User: The target is a gammaproteobacterial phosphoribosyl-ATP pyrophosphatase: MNKEITFLINLEKIINERQKNPVDLSYTAQLFKAGKKRIAQKVGEEGVELAIAGATGSRDEIIDESADLLYHLLVLLADQKISLSDISKRLEGRNKKIKQNV
The starting nanobody, numbered sequentially, is: EVQLVESGGGLVQPGGSLRLSCAASGRLSSIKIMGWYRQAPGKGRELVAGIFLALGTSGYADSVKGRFTISRDNAKNTLYLQMNSLRPEDTAVYYCAFSYNPYSMPSGDGADYWGQGTLVTVSS

Co-folded model of the target and the binder:
Amino acid sequence: MNKEITFLINLEKIINERQKNPVDLSYTAQLFKAGKKRIAQKVGEEGVELAIAGATGSRDEIIDESADLLYHLLVLLADQKISLSDISKRLEGRNKKIKQNV
Amino acid sequence: EVQLVESGGGLVQPGGSLRLSCAASGRLSSIKIMGWYRQAPGKGRELVAGIFLALGTSGYADSVKGRFTISRDNAKNTLYLQMNSLRPEDTAVYYCAFSYNPYSMPSGDGADYWGQGTLVTVSS
Repeated sequence: MNKEITFLINLEKIINERQKNPVDLSYTAQLFKAGKKRIAQKVGEEGVELAIAGATGSRDEIIDESADLLYHLLVLLADQKISLSDISKRLEGRNKKIKQNV
Repeated sequence: EVQLVESGGGLVQPGGSLRLSCAASGRLSSIKIMGWYRQAPGKGRELVAGIFLALGTSGYADSVKGRFTISRDNAKNTLYLQMNSLRPEDTAVYYCAFSYNPYSMPSGDGADYWGQGTLVTVSS
């Protein structure tokens, strides 16, 4: 099992903990407190930053903006009571259809 | 690549005030969190206040909330901690710390860059 990919599962757990036990010194807790519109805004912002990095940036910039987008996506999902597993199941289902409907 | 220099510590009476400064230089563009930590004698280093640059918000430890204010001056690359209503238990070495990690401010020594510290002593 890839340790680096497994960390995304652990990161989801950390985010859920910050939602349940908000403290003032947590970015994640403050983001949940700010609410769904602010969370959605951050996902959009990081998406644009990644697009710019992908078009004109370095490898490190692409990795950084990808990490920022993934993090805020997980926050958005947690706010909506959606898990990373739900997303993976949807993608797996689509992949099976693609192979069948060549 | 990031250098942090604290100043403004000293001896102050209970109920007094101090303003700590942290002059920052080097490559600051990737910094996501700016914070103040403190370490009392015989204790671990604890986070006192932080600025989350991505949200433009600040957070405080419960023990200092309402008494301390963190702020910054972007033009001078300087981070401040205004400490009011000081108590003997605020006695500590105060550290300025910056981090690339935008999502949590770790307790202890988890920040990426640290200053040398400035001593604050609150004593009657």
Where do they meet?

Advisor: At the target's D24–S26 loop and neighbouring helices. From the binder's CDR2, F52, A54 and L55 cover target Y27, while T57 and S58 hydrogen-bond to target Q30. Framework residues meet the loop, and CDR3's Y103 rests against target Y71. All structures and binding outcomes here are computed, not measured. Each candidate is compared with its parent, the best design so far.

User: How do G50P and A54Y in CDR2 alter the interaction?

Advisor: The predicted interaction is essentially unaltered, so the parent stays. Proline settles against target L25. Tyrosine keeps alanine's contact with target Y27 and reaches K42, D68 and H72, but this wider footprint brings no net benefit.

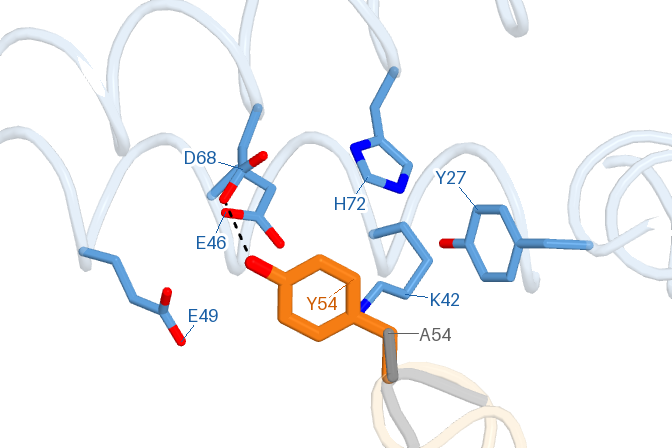
A54Y near target Y27, K42, D68 and H72, with the old side chain gray, the new one orange and target residues blue. In every panel, a dashed line is a polar contact in that particular model; the discussion ignores those that don't recur across predictions.

User: Does Y103E in CDR3 favour binding or disfavour it?

Advisor: Neither, the predictions suggest, and it is not kept. Ring packing against target Y71 gives way to a salt bridge with R18 and a hydrogen bond to T28, perhaps an even trade.

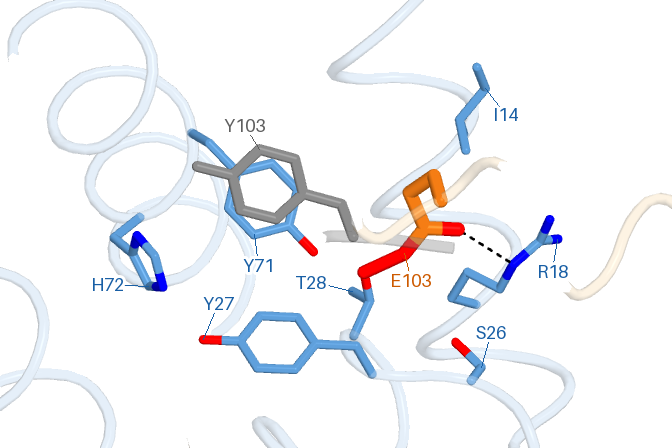
Y103E among target R18, T28 and Y71.

User: With I33A in CDR1 and P106E in CDR3, would the binder hold on more firmly?

Advisor: Yes, more firmly as modelled, making this the parent. Binder position 33 has no lasting target contact either way, nor does P106. Glutamate, however, pairs with target R18 and hydrogen-bonds to S26, while binder K65 gains a salt bridge to target D24. The new charge pairing plausibly helps, though neither substitution is tested alone.

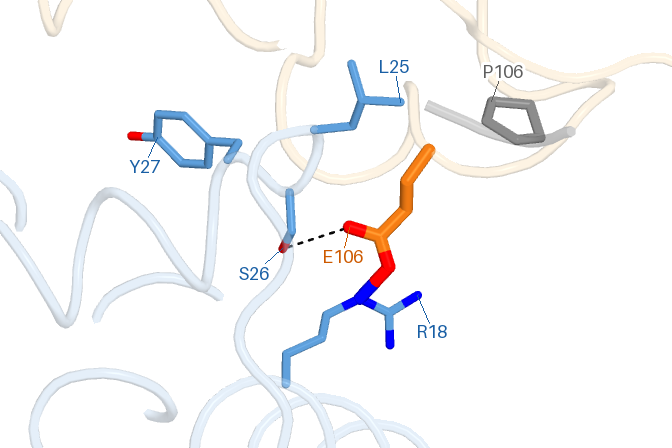
P106E beside target R18 and S26.

User: Does the G59D, P102L variant lose affinity?

Advisor: Yes, predicted affinity falls, so it is dropped. Replacing CDR2's glycine with aspartate adds hydrogen bonds to target L25 and Q30, but puts negative charge beside D24. In CDR3, leucine retains proline's contact with target Y27 and adds Y71. Repulsion or a more flexible CDR3 could outweigh those additions.

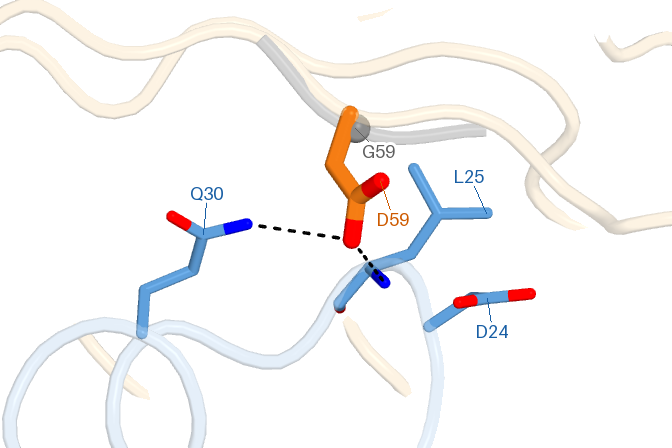
G59D near target D24, L25 and Q30.

User: Is the binder worse than its parent after L55K?

Advisor: Yes, it is predicted to bind far worse. Leucine nestles among target Y27, Q30, L31 and R38, and lysine keeps none of these contacts. A positive charge probably suits neither the greasy patch nor the nearby arginine. The parent stays.

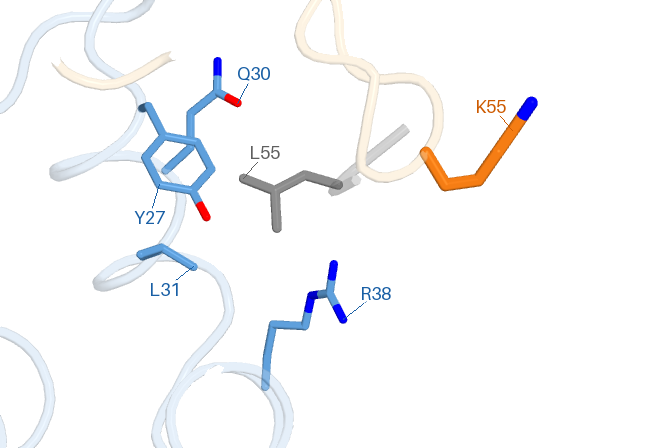
L55K with target Y27, Q30, L31 and R38.

User: What do F52L, A54V and G59E do to the interaction?

Advisor: The predicted interaction is greatly diminished, with no reliable bound arrangement, and they are discarded. In the parent, F52 spans target L25, S26, Y27 and Q30, A54's backbone bonds to target R38, and G59 sits near target D24. A lost ring, crowding or repulsion could each contribute.

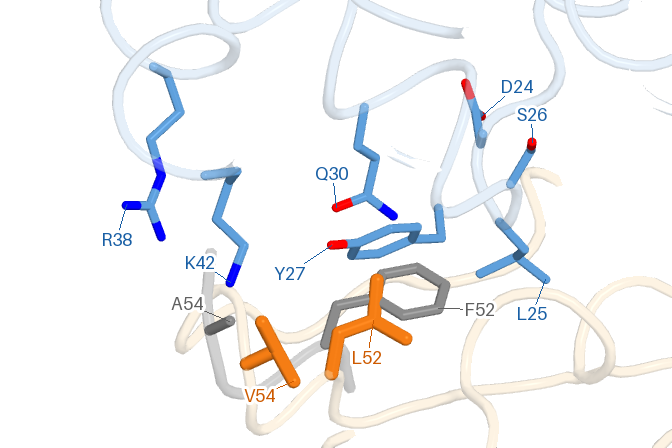
F52L and A54V near target L25, Y27, Q30 and R38.

User: Do S58L, P102T and Y103F favour binding?

Advisor: They disfavour it in the predictions and are not retained. L58 gains a backbone hydrogen bond to target Q30, and T102 still meets target Y27. Phenylalanine packs against target L11, I14 and Y71 but lacks the hydroxyl that bonds the parent's tyrosine to D68, one possible cost.

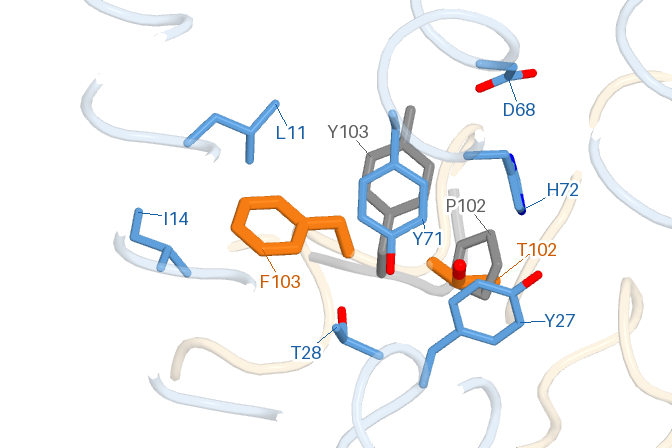
Y103F and P102T near target Y27, D68 and Y71.

User: Would L55I with G59N give a firmer hold?

Advisor: No, the expected hold is about as firm as before, leaving the parent in place. Isoleucine keeps target Y27 and Q30 but loses L31 and R38. Uncharged asparagine fits against target D24, L25 and Q30, while binder T57 and K65 lose polar links. Staying hydrophobic at binder position 55 may matter more than exact shape.

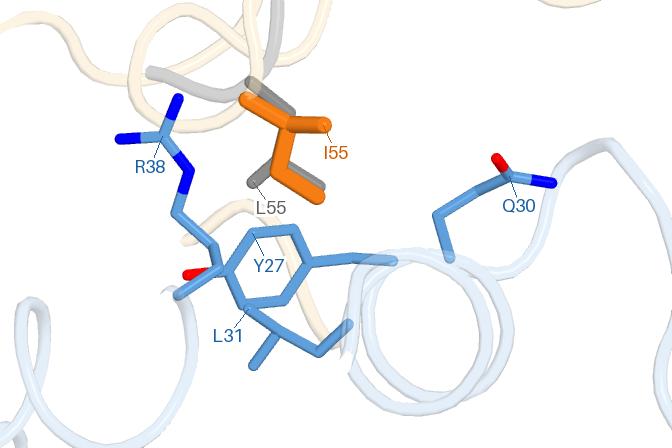
L55I beside target Y27, Q30, L31 and R38.

User: Do S104A and E106G in CDR3 cost affinity?

Advisor: Yes, a great deal of predicted affinity, so neither is kept. Binder position 104 has no stable contact before or after. Glycine gives up glutamate's bonds to target R18 and S26, and binder K65's salt bridge also goes. Losing the glutamate is the likelier cause.

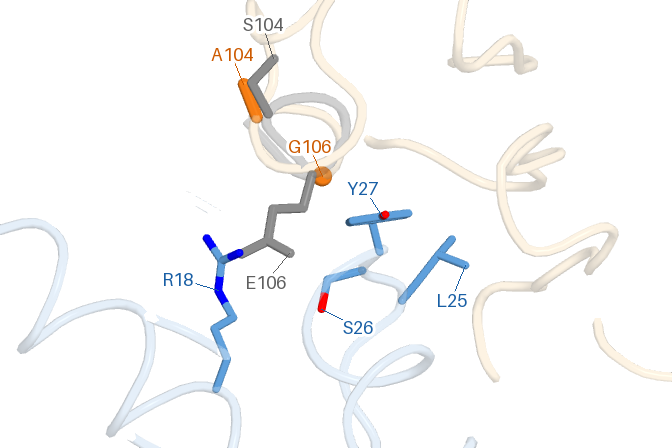
E106G and S104A near target R18 and S26.

User: Is the binder worse with G59Y and E106D?

Advisor: Yes, much worse as computed, with no convincing placement, and the parent remains. Aspartate keeps the charge but may be too short to bridge target R18 and S26. Tyrosine may also crowd the target loop that glycine only grazes.

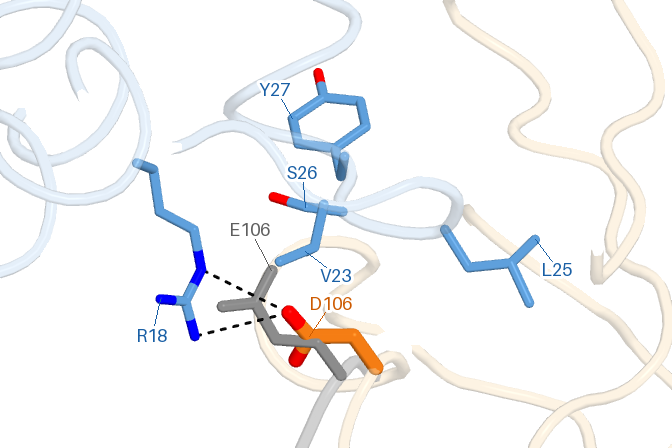
E106D near target R18 and S26.

User: How do T57Q, Y103E and E106S change the interaction?

Advisor: They sharply diminish it in the predictions and are rejected. No dependable complex emerges. All three replace polar partners of the target, for Q30, D68 and R18 respectively. Y103E alone is neutral in the starting design, but here it does not make up for the accompanying changes.

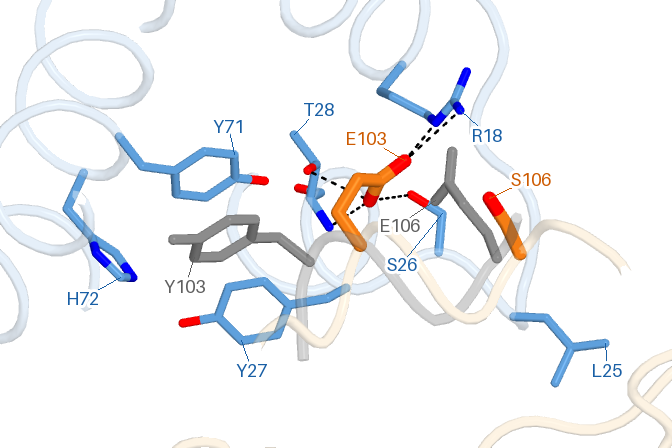
Y103E and E106S near target R18, S26 and Y71.

User: Do F52K, A54Q and L55I favour or disfavour binding?

Advisor: They strongly disfavour predicted binding, leaving the docking uncertain and the parent unchanged. All three alter the CDR2 surface facing target Y27 and R38. Since L55I is tolerated alongside G59N, suspicion falls on the charge replacing F52's ring or the bulkier glutamine.

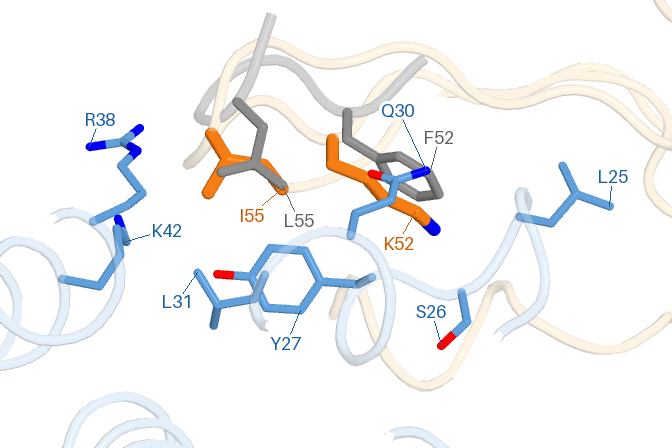
L55I and F52K near target L25, Y27, Q30 and R38.

User: Would the binder grip more firmly with S58R and P102I?

Advisor: No, less firmly as modelled, so the parent stands. R58 bonds to target Q30 through its backbone, and isoleucine meets target Y27 as proline does. Binder A54 loses its bond to target R38. Proline's rigidity may help shape CDR3, but the contacts do not settle the cause.

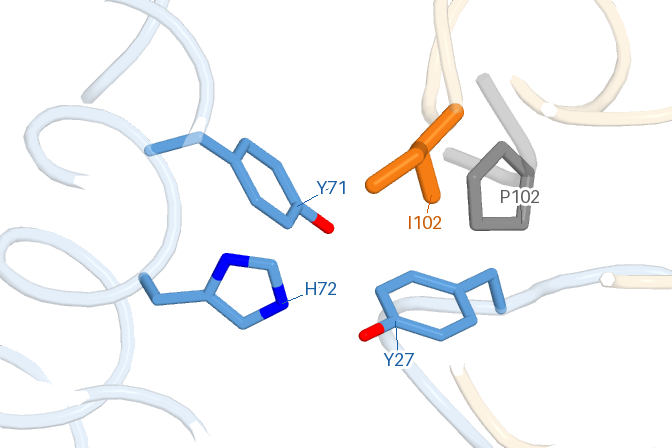
P102I near target Y27, Y71 and H72.

User: Does the S30R, A54S, S58T variant lose affinity?

Advisor: No, it gains predicted affinity and becomes the parent. In CDR1, arginine forms a salt bridge with target D64 where serine has no lasting contact. S54 keeps the backbone bond to target R38 and adds a hydrogen bond to K42. T58's backbone bonds to target Q30. These polar additions suit their partners, but their contributions cannot be separated.

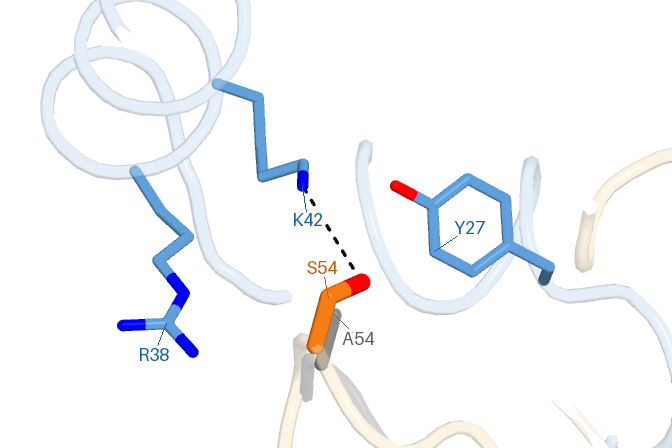
A54S beside target Y27, R38 and K42.

User: Is it a worse binder after T58Y, P102A and Y103G?

Advisor: Yes, far worse by prediction, so these are left out. Y58 and A102 preserve their contacts with target Q30 and Y27. Glycine, though, merely brushes target Y27 and Y71 and loses the bond to D68. Removing the ring without a replacement contact probably hurts, despite binder E106's new bonds to target T28.

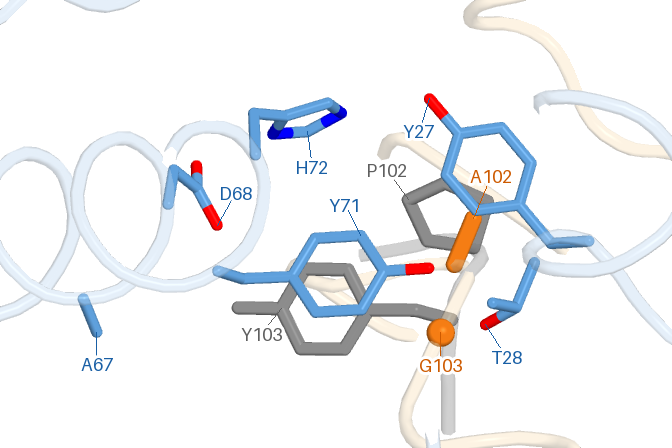
Y103G and P102A near target Y27, D68 and Y71.

User: How does N101V in CDR3 alter the interaction?

Advisor: The predicted interaction is enhanced, and this becomes the parent. Asparagine only skims target D68, and valine has no persistent target contact, so the contacts do not explain the gain.

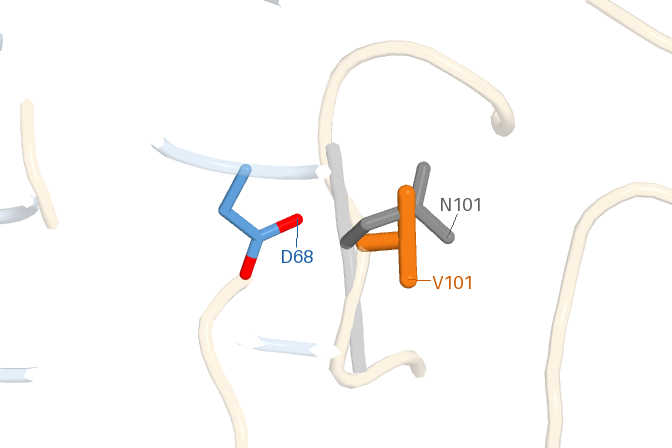
N101V near target D68.

User: Does A111G in CDR3 favour binding or disfavour it?

Advisor: Neither, it seems from the predictions, and the parent is retained. Neither residue engages the target steadily. The parent's salt bridge between binder K32 and target E46 disappears at no evident cost.

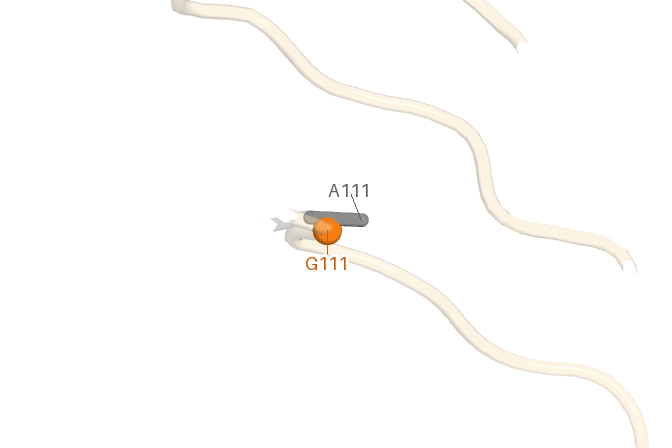
A111G, with no target residue close enough to draw.

User: Would Y100N, S104V and G108S tighten the hold?

Advisor: No, the predicted hold is about the same, so they are not adopted. These CDR3 positions lack lasting target contacts before and after, which may explain their tolerance. Binder K32 again loses its link to target E46.

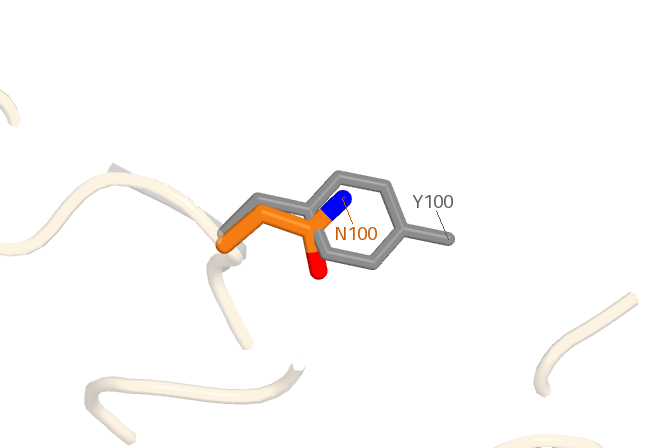
Y100N, with no target residue near enough to show.

User: Which design comes out best?

Advisor: The one carrying S30R, I33A, A54S, S58T, N101V and P106E: EVQLVESGGGLVQPGGSLRLSCAASGRLSRIKAMGWYRQAPGKGRELVAGIFLSLGTTGYADSVKGRFTISRDNAKNTLYLQMNSLRPEDTAVYYCAFSYVPYSMESGDGADYWGQGTLVTVSS
It is predicted to bind far better than the start, with moderate confidence in the interface. The links from binder R30 to target D64 and binder S54 to target K42 are absent from the final model, so both are tentative.

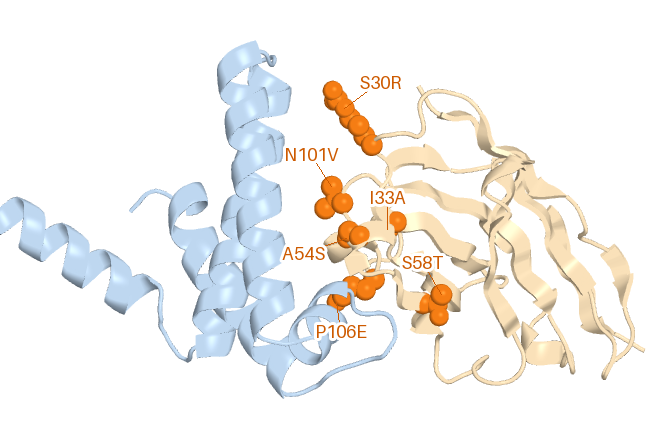
The final complex, with the target pale blue, the binder pale orange and side chains differing from the start as orange spheres.

User: What does this target want from a binder?

Advisor: The predictions favour hydrophobic cover around target L25, Y27 and L31, supplied by the binder's aromatic F52, aliphatic L55 and P102. Around that patch they favour polar partners: binder E106 for target R18 and S26, binder T57 and the T58 backbone for target Q30, and binder K65 for target D24. Binder Y103 offers both a ring for target Y71 and a hydroxyl for D68. Small residues suffice at binder positions 54 and 59, and valine is preferred to asparagine at 101.

The clearest thing to avoid is lysine at binder position 55. On the evidence of combined substitutions, the predictions also discourage replacing F52 or P102, shortening E106, reducing Y103 to glycine, or placing an acid beside target D24.